The target was ribosomal RNA large subunit methyltransferase H from Alphaproteobacteria, possibly a single domain of it: MKITIGAIGRARGGPEAVLLENFKKRITAWPVRVREFELRRKVAADRISDLEGELLLSAVPDGAHVVVLDETGKLTTSAGLAKNMVDLQDQGYRNLVFLIGGANGHADAVRARANRITAFGRNTWPHLLMRALLVEQIYRAQQIIARHPYHRP

The starting design was a 91-residue minibinder: SNDTDAEVAAAAEFARRFLDIVMRLTRSAVALGGGDRASYEQVQRYFVGHLRRRLRAAERAGQTRVARLYREAIAKLERFFDEFLRANFGN

Predicted structure:
């Protein structure tokens, strides 16, 4: 199963490189790719979410399981995420896609495509924190799965 | 104070979660062998800066209990980074 993280906005180096890339390189159970998108032109303020949504959806292969990160979604635990990832593998999904929107939130089209809408609490987190937290949670899911009870007493 | 009990509770929950996540991510990242002192100083400035913006907003609004929570959170995060940088990068 391949994991793609589609996110609005580009890292400018520094904090994201330290937090995110260190976890990402330690994920060996699944290929993980981070795709960053940004609008290249000025657009009307009321069009930003829709156009950002089009960019995010361009990262979604056919038949992918799509998880949209949104503070209105279902709260999840590290154990819950690990179980969901195992279940998706067992169901034969080739592609798992996580989508992280910009400051204007997700377009309706993005929410409509979502197989799951998930939150890491009810707070709006800083953009860098959201990406780093997601990648760290995927790494923790790998560690949880690797510690299966019959291998780890 | 211009804050309600609900606003104070929400700020306390945010501050608790924010500190927990930032400290955990930072400890885990360095344990995996990534980054140098300057990189983690940038991490400190980024997250302390976020809390300082929240503090300034609470102060402008006259929310003295919310402001106190953010001052305490900033102090905790600065102590964490002082100890973290010393433990992992020396001096």
């Amino acid at each position: 199963m391949k994991i793609t993280i589609g996110a609005i906005g580009r890292a400018r180096g520094g904090p994201e490189a330290v937090l995110l890339e260190n976890f990402k390189k330690r994920i060996t159970a699944w290929p993980v790719r981070v795709r960053e998108f940004e609008l290249r032109r000025k657009v009307a303020a009321d069009r930003i979410s829709d156009l950002e949504g089009e960019l995010l959806l361009s990262a979604v292969p056919d038949g992918a399981h799509v998880v949209v990160l949104d503070e209105t979604g279902k709260l999840t635990t590290s154990a819950g995420l690990a179980k969901n990832m195992v279940d998706l593998q067992d169901q034969g999904y080739r592609n798992l896609v996580f989508l992280i929107g910009g400051a204007n939130g997700h377009a309706d089209a993005v929410r409509a495509r979502a197989n799951r809408i998930t939150a890491f609490g009810r707070n709006t987190w800083p953009h860098l924190l959201m990406r780093a937290l997601l990648v760290e949670q995927i790494y923790r899911a790998q560690q949880i799965i690797a510690r299966h009870p019959y291998h780890r007493p | 104070s211009n804050d309600t009990d609900a606003e104070v509770a929400a700020a306390a929950e945010f501050a608790r979660r924010f500190l927990d996540i930032v400290m955990r991510l930072t400890r885990s990242a360095v344990a995996l062998g990534g980054g140098d002192r300057a990189s983690y100083e940038q991490v400190q400035r980024y997250f302390v800066g976020h809390l300082r913006r929240r503090l300034r907003a609470a102060e402008r609004a006259g929310q003295t209990r919310v402001a106190r929570l953010y001052r305490e959170a900033i102090a905790k995060l600065e102590r964490f980074f002082d100890e973290f940088l010393r433990a992992n990068f020396g001096n």

The site comprised two helical stretches of the target, P15 to R26 and H127 to R140, and the loop from N123 to P126. The binder's first helix ran from target W125 across L129 and L133 to F23, while its second covered target P15, V18, L19 and L128. All structures and effects described here came from computation, and none from experiment.

The first variant, F14→Y in the binder's first helix, was predicted to improve binding. The ring still packed against target N123 and W125, and the added hydroxyl could now hydrogen-bond to the backbone of T124. Tyrosine probably suited this loop because it offered a polar partner without giving up aromatic packing. This variant became the parent.

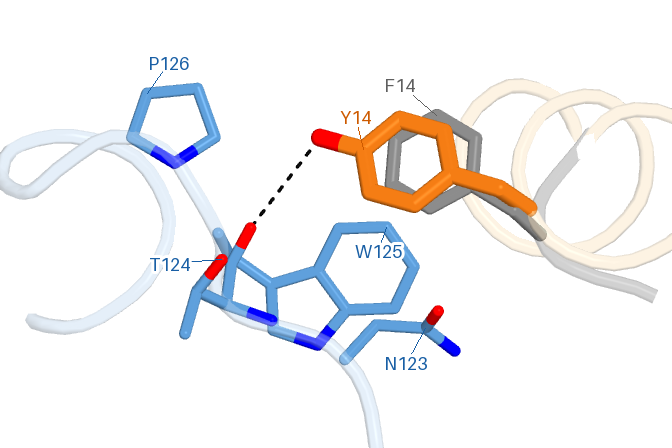
Binder F14→Y beside target N123, T124, W125 and P126, with the old side chain in gray, the new one in orange and target residues in blue. Here and below, any dashes link polar atoms that lie close in one sampled model; a bond that most other predictions lack is treated as absent in the text.

L25→Y, further along the same helix, was predicted to bind far worse. The leucine had rested on target F23, A132, L133 and E136. Tyrosine reached L19 and L129 and hydrogen-bonded to E136, but the pose shifted, and binder residues 25, 28 and 29 all lost target F23. The ring was apparently too large to fit without displacing the helix.

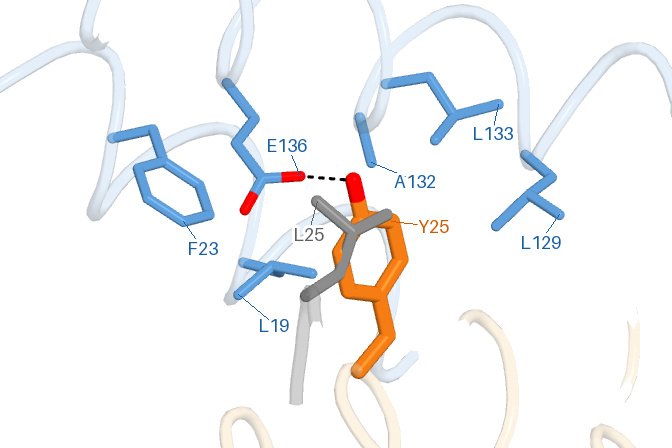
Binder L25→Y among target L19, F23, L129, A132, L133 and E136.

The pair R17→F and A29→F scored far below the parent, and no reliable pose emerged. Binder R17 had lain against target W125, while A29 had sat close to target L19, N22 and F23, with a backbone hydrogen bond to N22. A ring could easily have crowded the alanine's space, though the two changes were not separated.

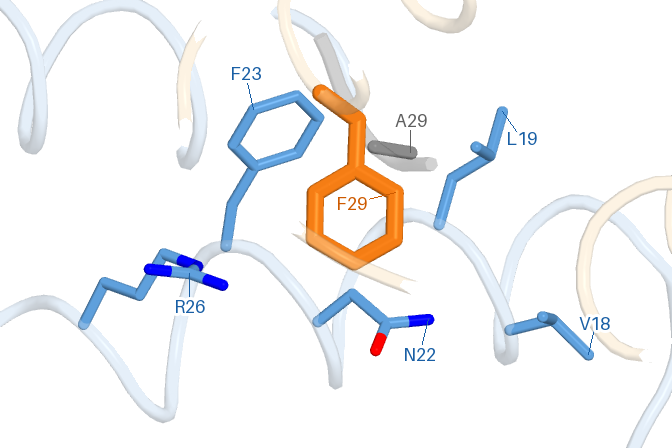
Binder A29→F with target V18, L19, N22, F23 and R26.

Combining R17→H with G34→S was predicted to impair binding. Histidine kept the contact with target W125. In the binder's loop, serine exchanged the glycine's backbone hydrogen bond with target N22 for packing on that residue and a bond to the backbone of V18. Binder A29 also stopped packing on N22. The disturbed loop was a plausible cause, but the histidine could not be excluded.

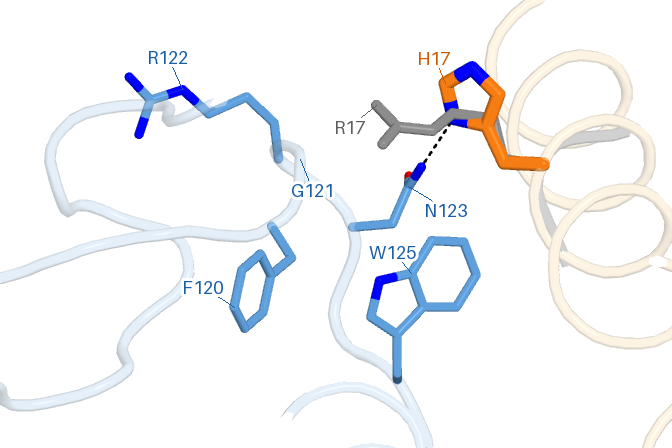
Binder R17→H next to target F120, G121, R122, N123 and W125.

With L25→E, the binder was predicted to bind much more weakly. Glutamate formed a salt bridge with target R26, but gave up A132 and L133 and brought its charge close to E136. Binder S28, A29 and L32 all lost target F23. Together with the tyrosine result, this suggested that position 25 needed a nonpolar side chain of about leucine's size.

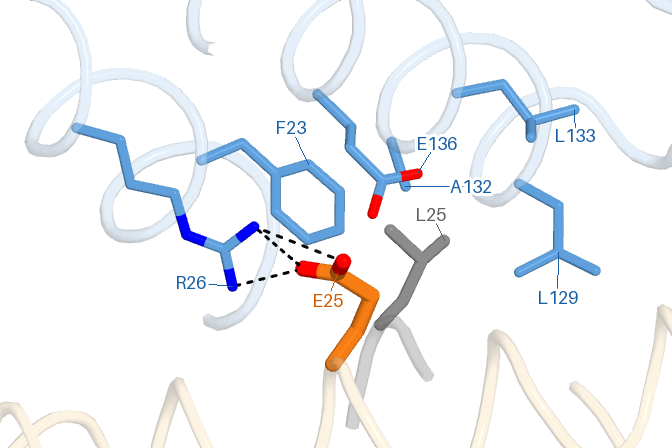
Binder L25→E among target F23, R26, L129, A132, L133 and E136.

In the second helix, Y46→L was predicted to be strongly deleterious. Tyrosine had spanned target P15, P126 and L128, whereas leucine touched only P15 and E16. The shorter side chain seemed unable to bridge the two segments of the target.

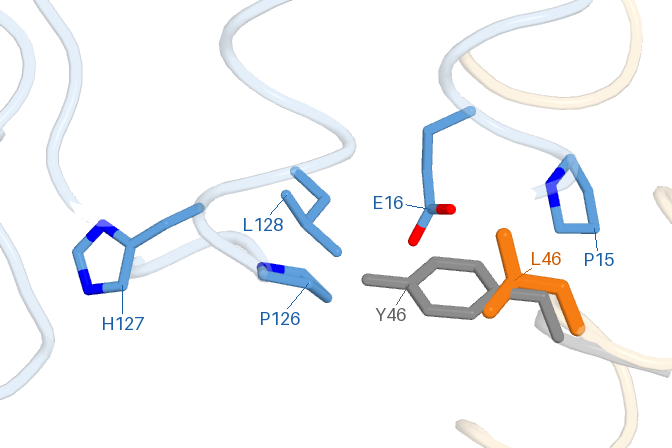
Binder Y46→L with target P15, E16, P126, H127 and L128.

R17→K was predicted to be neutral. Lysine lay on target W125 as arginine had, consistent with either long side chain covering the indole. A hydrogen bond appeared between binder Y40 and target N22 without any evident benefit, and the parent was retained.

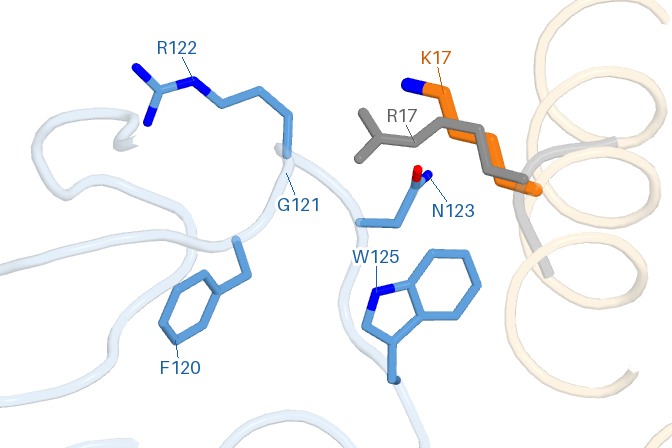
Binder R17→K near target F120, G121, R122, N123 and W125.

The loop change G34→D scored below the parent. Aspartate packed on target N22 and made a salt bridge with target K25, but the backbone hydrogen bond to N22 disappeared, as it had with serine. Glycine may have allowed a backbone geometry worth more than an exposed ion pair.

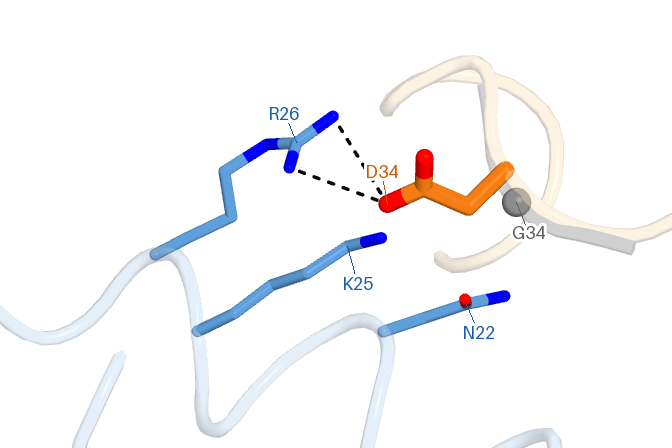
Binder G34→D facing target N22, K25 and R26.

I21→N, in the first helix, was predicted to bind better. Isoleucine had touched target W125, L129 and L133, and asparagine kept only L133, while binder F47 gained target L128. Removing the branched side chain might have let the helices settle differently, but the contacts did not really explain the gain. The asparagine was carried forward.

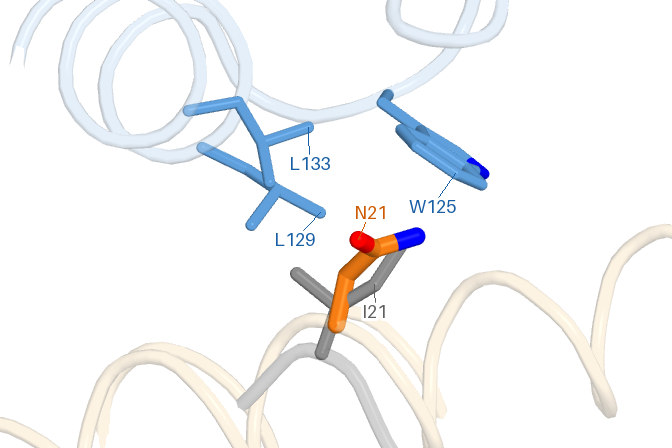
Binder I21→N against target W125, L129 and L133.

Reversing a charge with R17→E left predicted binding about the same. Glutamate removed the like-charge pairing with target R122, hydrogen-bonded to N123 and still packed on W125, and binder R24 gained packing on target E136. Despite this attractive chemistry, the position appeared fairly indifferent to charge, and the change was set aside.

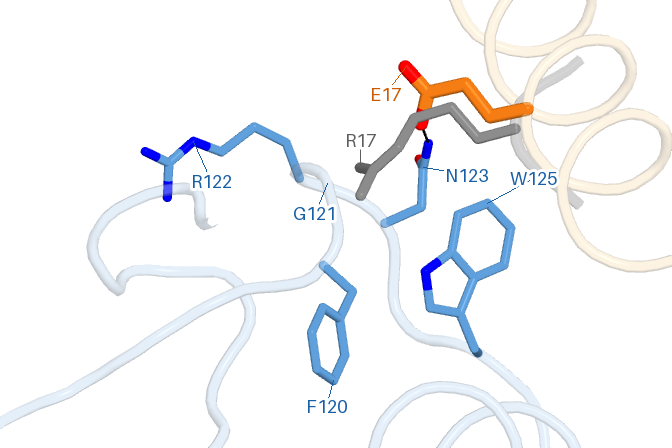
Binder R17→E alongside target F120, G121, R122, N123 and W125.

At the end of the first helix, L32→F was predicted to be beneficial. Phenylalanine kept the leucine's packing on target F23, R26 and Y139 and its backbone hydrogen bond to R26, and it added N22. Binder R24 again packed on target E136. A broad, flat ring probably complemented this patch of two aromatics and an arginine, and F32 joined the parent.

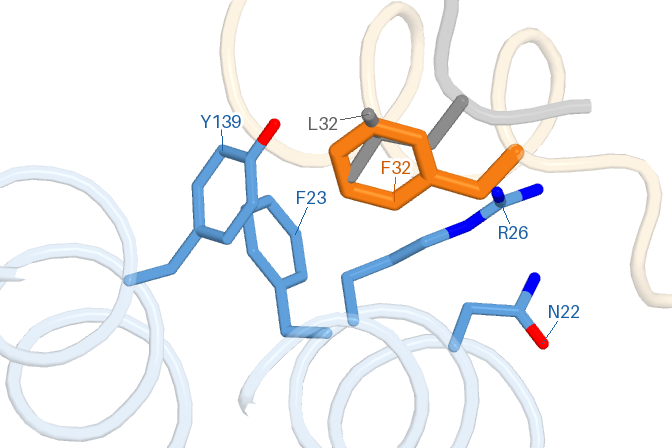
Binder L32→F with target N22, F23, R26 and Y139.

A29→M scored far below that parent and gave no trustworthy model of the complex. The alanine's backbone had been hydrogen-bonded to target N22, which placed the helix very near the target. Since the variant carrying phenylalanine here had also lacked a pose, there was probably little room for a large side chain.

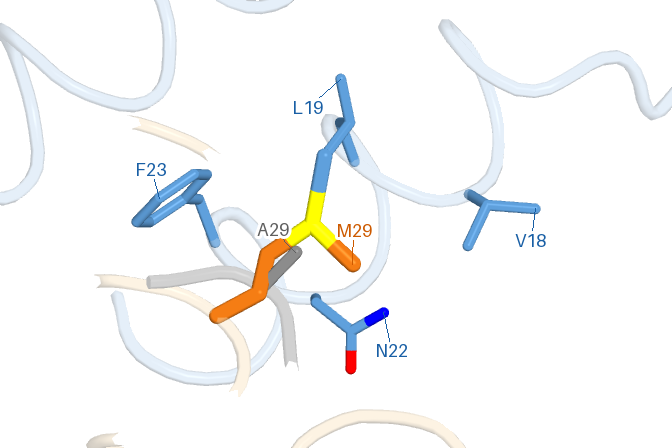
Binder A29→M beside target V18, L19, N22 and F23.

R17→E together with Q42→A was predicted to bind more tightly. Glutamate again bonded to target N123 and packed on W125. In the second helix, alanine kept the glutamine's contact with target P15 and added E16. Binder L25 and A29 gained target L19, while binder V43 moved from target P15 and L19 to E16.

The smaller residue at 42 may have let the binder reseat. However, Q42→A was never tried alone, and the glutamate had been neutral on a different parent, so the gain could only be assigned to the pair. Both changes were kept.

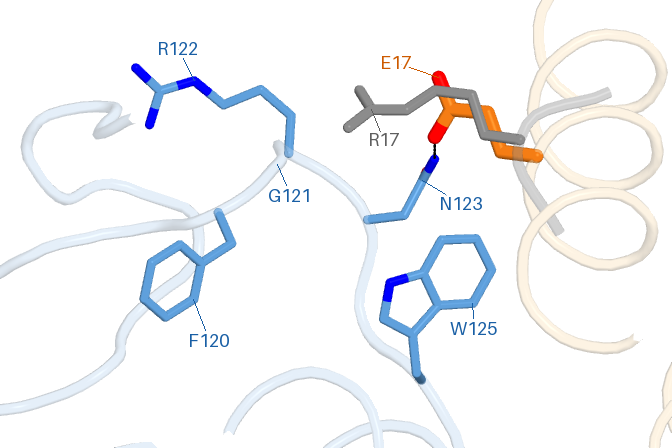
Binder R17→E, from the variant also carrying Q42→A, near target F120, G121, R122, N123 and W125.

F32→E with Y46→A was predicted to impair binding severely. Glutamate retained only target R26 from the ring's four partners. Binder Y46 had by then packed on target E16, P126 and L128 and hydrogen-bonded to the backbone of H127 and L128, whereas alanine touched only P15. The hydrogen bonds from binder Y14 and G34 also went. Both changes stripped away packing, and their shares of the loss were unresolved.

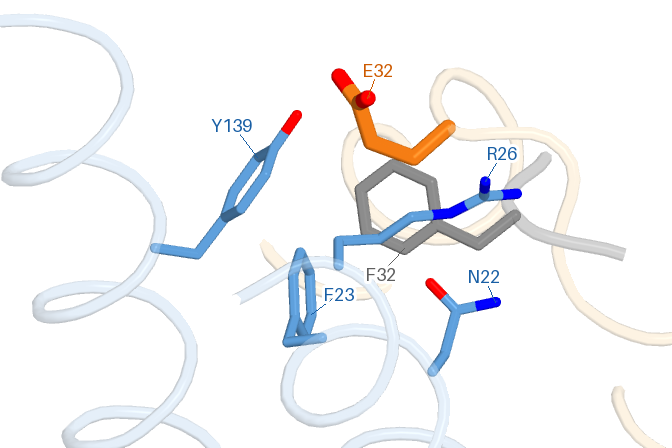
Binder F32→E with target N22, F23, R26 and Y139.

A variant carrying T26→K and F47→W was predicted to bind far worse, with no dependable pose. Binder T26 had only grazed target L19, while F47 had nestled against target L19, L128 and L129. Tryptophan may have overfilled that leucine cluster, although a long, charged lysine near L19 could have been equally disruptive.

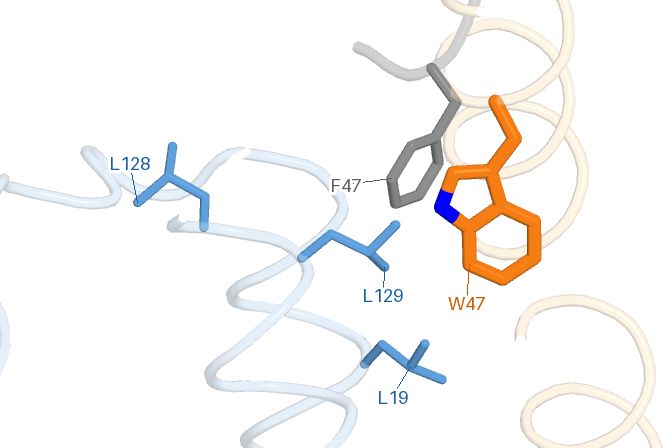
Binder F47→W against target L19, L128 and L129.

F18→M plus R24→A scored below the parent. Methionine preserved the phenylalanine's contacts with target W125, P126 and L129. Alanine lost the salt bridge to target E136, along with the unfavorable proximity to R140, and made no stable contact. Binder A29 moved from target L19 to N22, and Y40 lost its hydrogen bond to the latter. Either the missing salt bridge or a poorer fit of the flexible methionine could have been responsible.

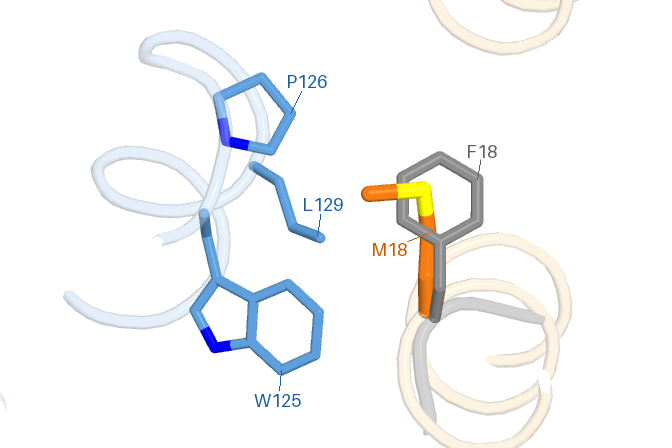
Binder F18→M next to target W125, P126 and L129.

Pairing F32→R with F47→L was predicted to be highly deleterious. Arginine hydrogen-bonded to target Y139, but lost N22 and F23 and put a positive charge beside target R26. Leucine held only L129 of the three target leucines. Binder A29, G34 and Y40 all lost their hydrogen bonds to target N22, suggesting that this end of the interface had loosened, though neither change could be singled out.

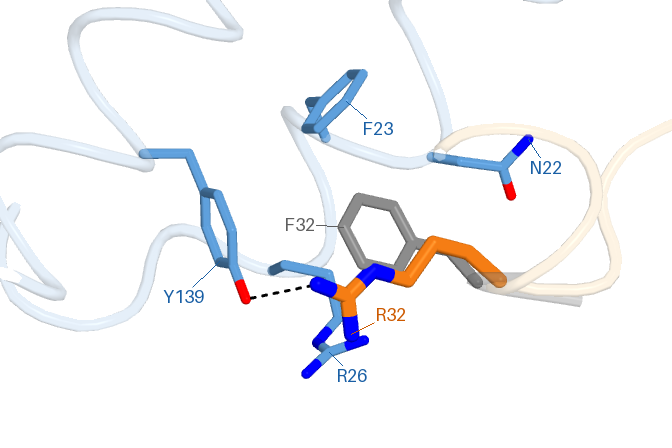
Binder F32→R among target N22, F23, R26 and Y139.

V22→M, in the first helix, was predicted to bind much more weakly. Methionine packed on target L129 just as valine had, but binder F18 lost target P126 and L129, and binder L25 lost target L19. New contacts from the second helix to target P15 and L19 did not compensate. The longer side chain probably propped the first helix away from the surface.

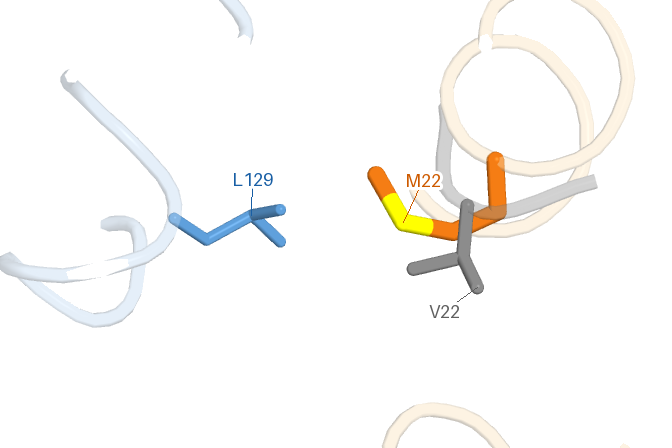
Binder V22→M against target L129.

The best design overall combined F14→Y, R17→E, I21→N, L32→F and Q42→A. It was predicted to bind far better than the starting design, with a confidently modelled interface.

Its sequence was: SNDTDAEVAAAAEYAREFLDNVMRLTRSAVAFGGGDRASYEAVQRYFVGHLRRRLRAAERAGQTRVARLYREAIAKLERFFDEFLRANFGN

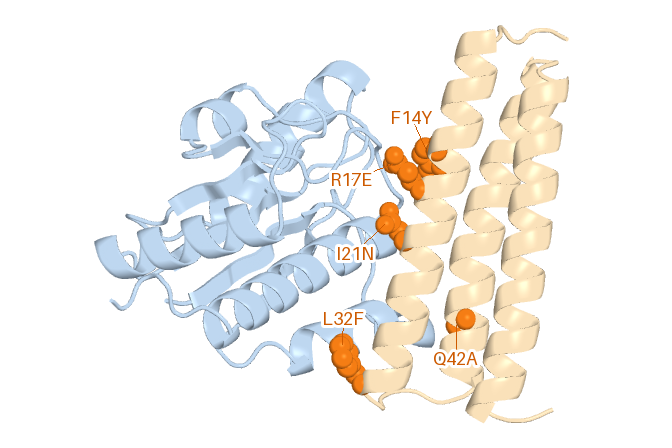
The whole final complex, with the target in pale blue, the binder in pale orange and side chains that differ from the start as orange spheres.

For this target, the predictions favored a closely fitted nonpolar center flanked by aromatic rings. In the center, binder V22 on target L129 and binder L25 between target F23 and L133 did best at their original size, as did A29 near target N22. Binder F18 and F47 covered the neighboring nonpolar surface, though both were changed only in pairs. Around them, the models preferred tyrosine at binder 14 to bond with the target loop, phenylalanine at 32 for target F23, R26 and Y139, and tyrosine at 46 to reach target P126 and L128.

The predictions also favored glycine at binder 34 and asparagine over isoleucine at 21, and, less certainly, arginine at 24 opposite target E136 and alanine at 42 alongside glutamate at 17. Position 17 itself tolerated either charge. They argued against extra bulk at binder 22, 25 and 29, charge at 25 and probably 32, and a shorter side chain at 46. A new salt bridge or hydrogen bond did not pay off when it came at the cost of the surrounding packing or the backbone bonds to target N22.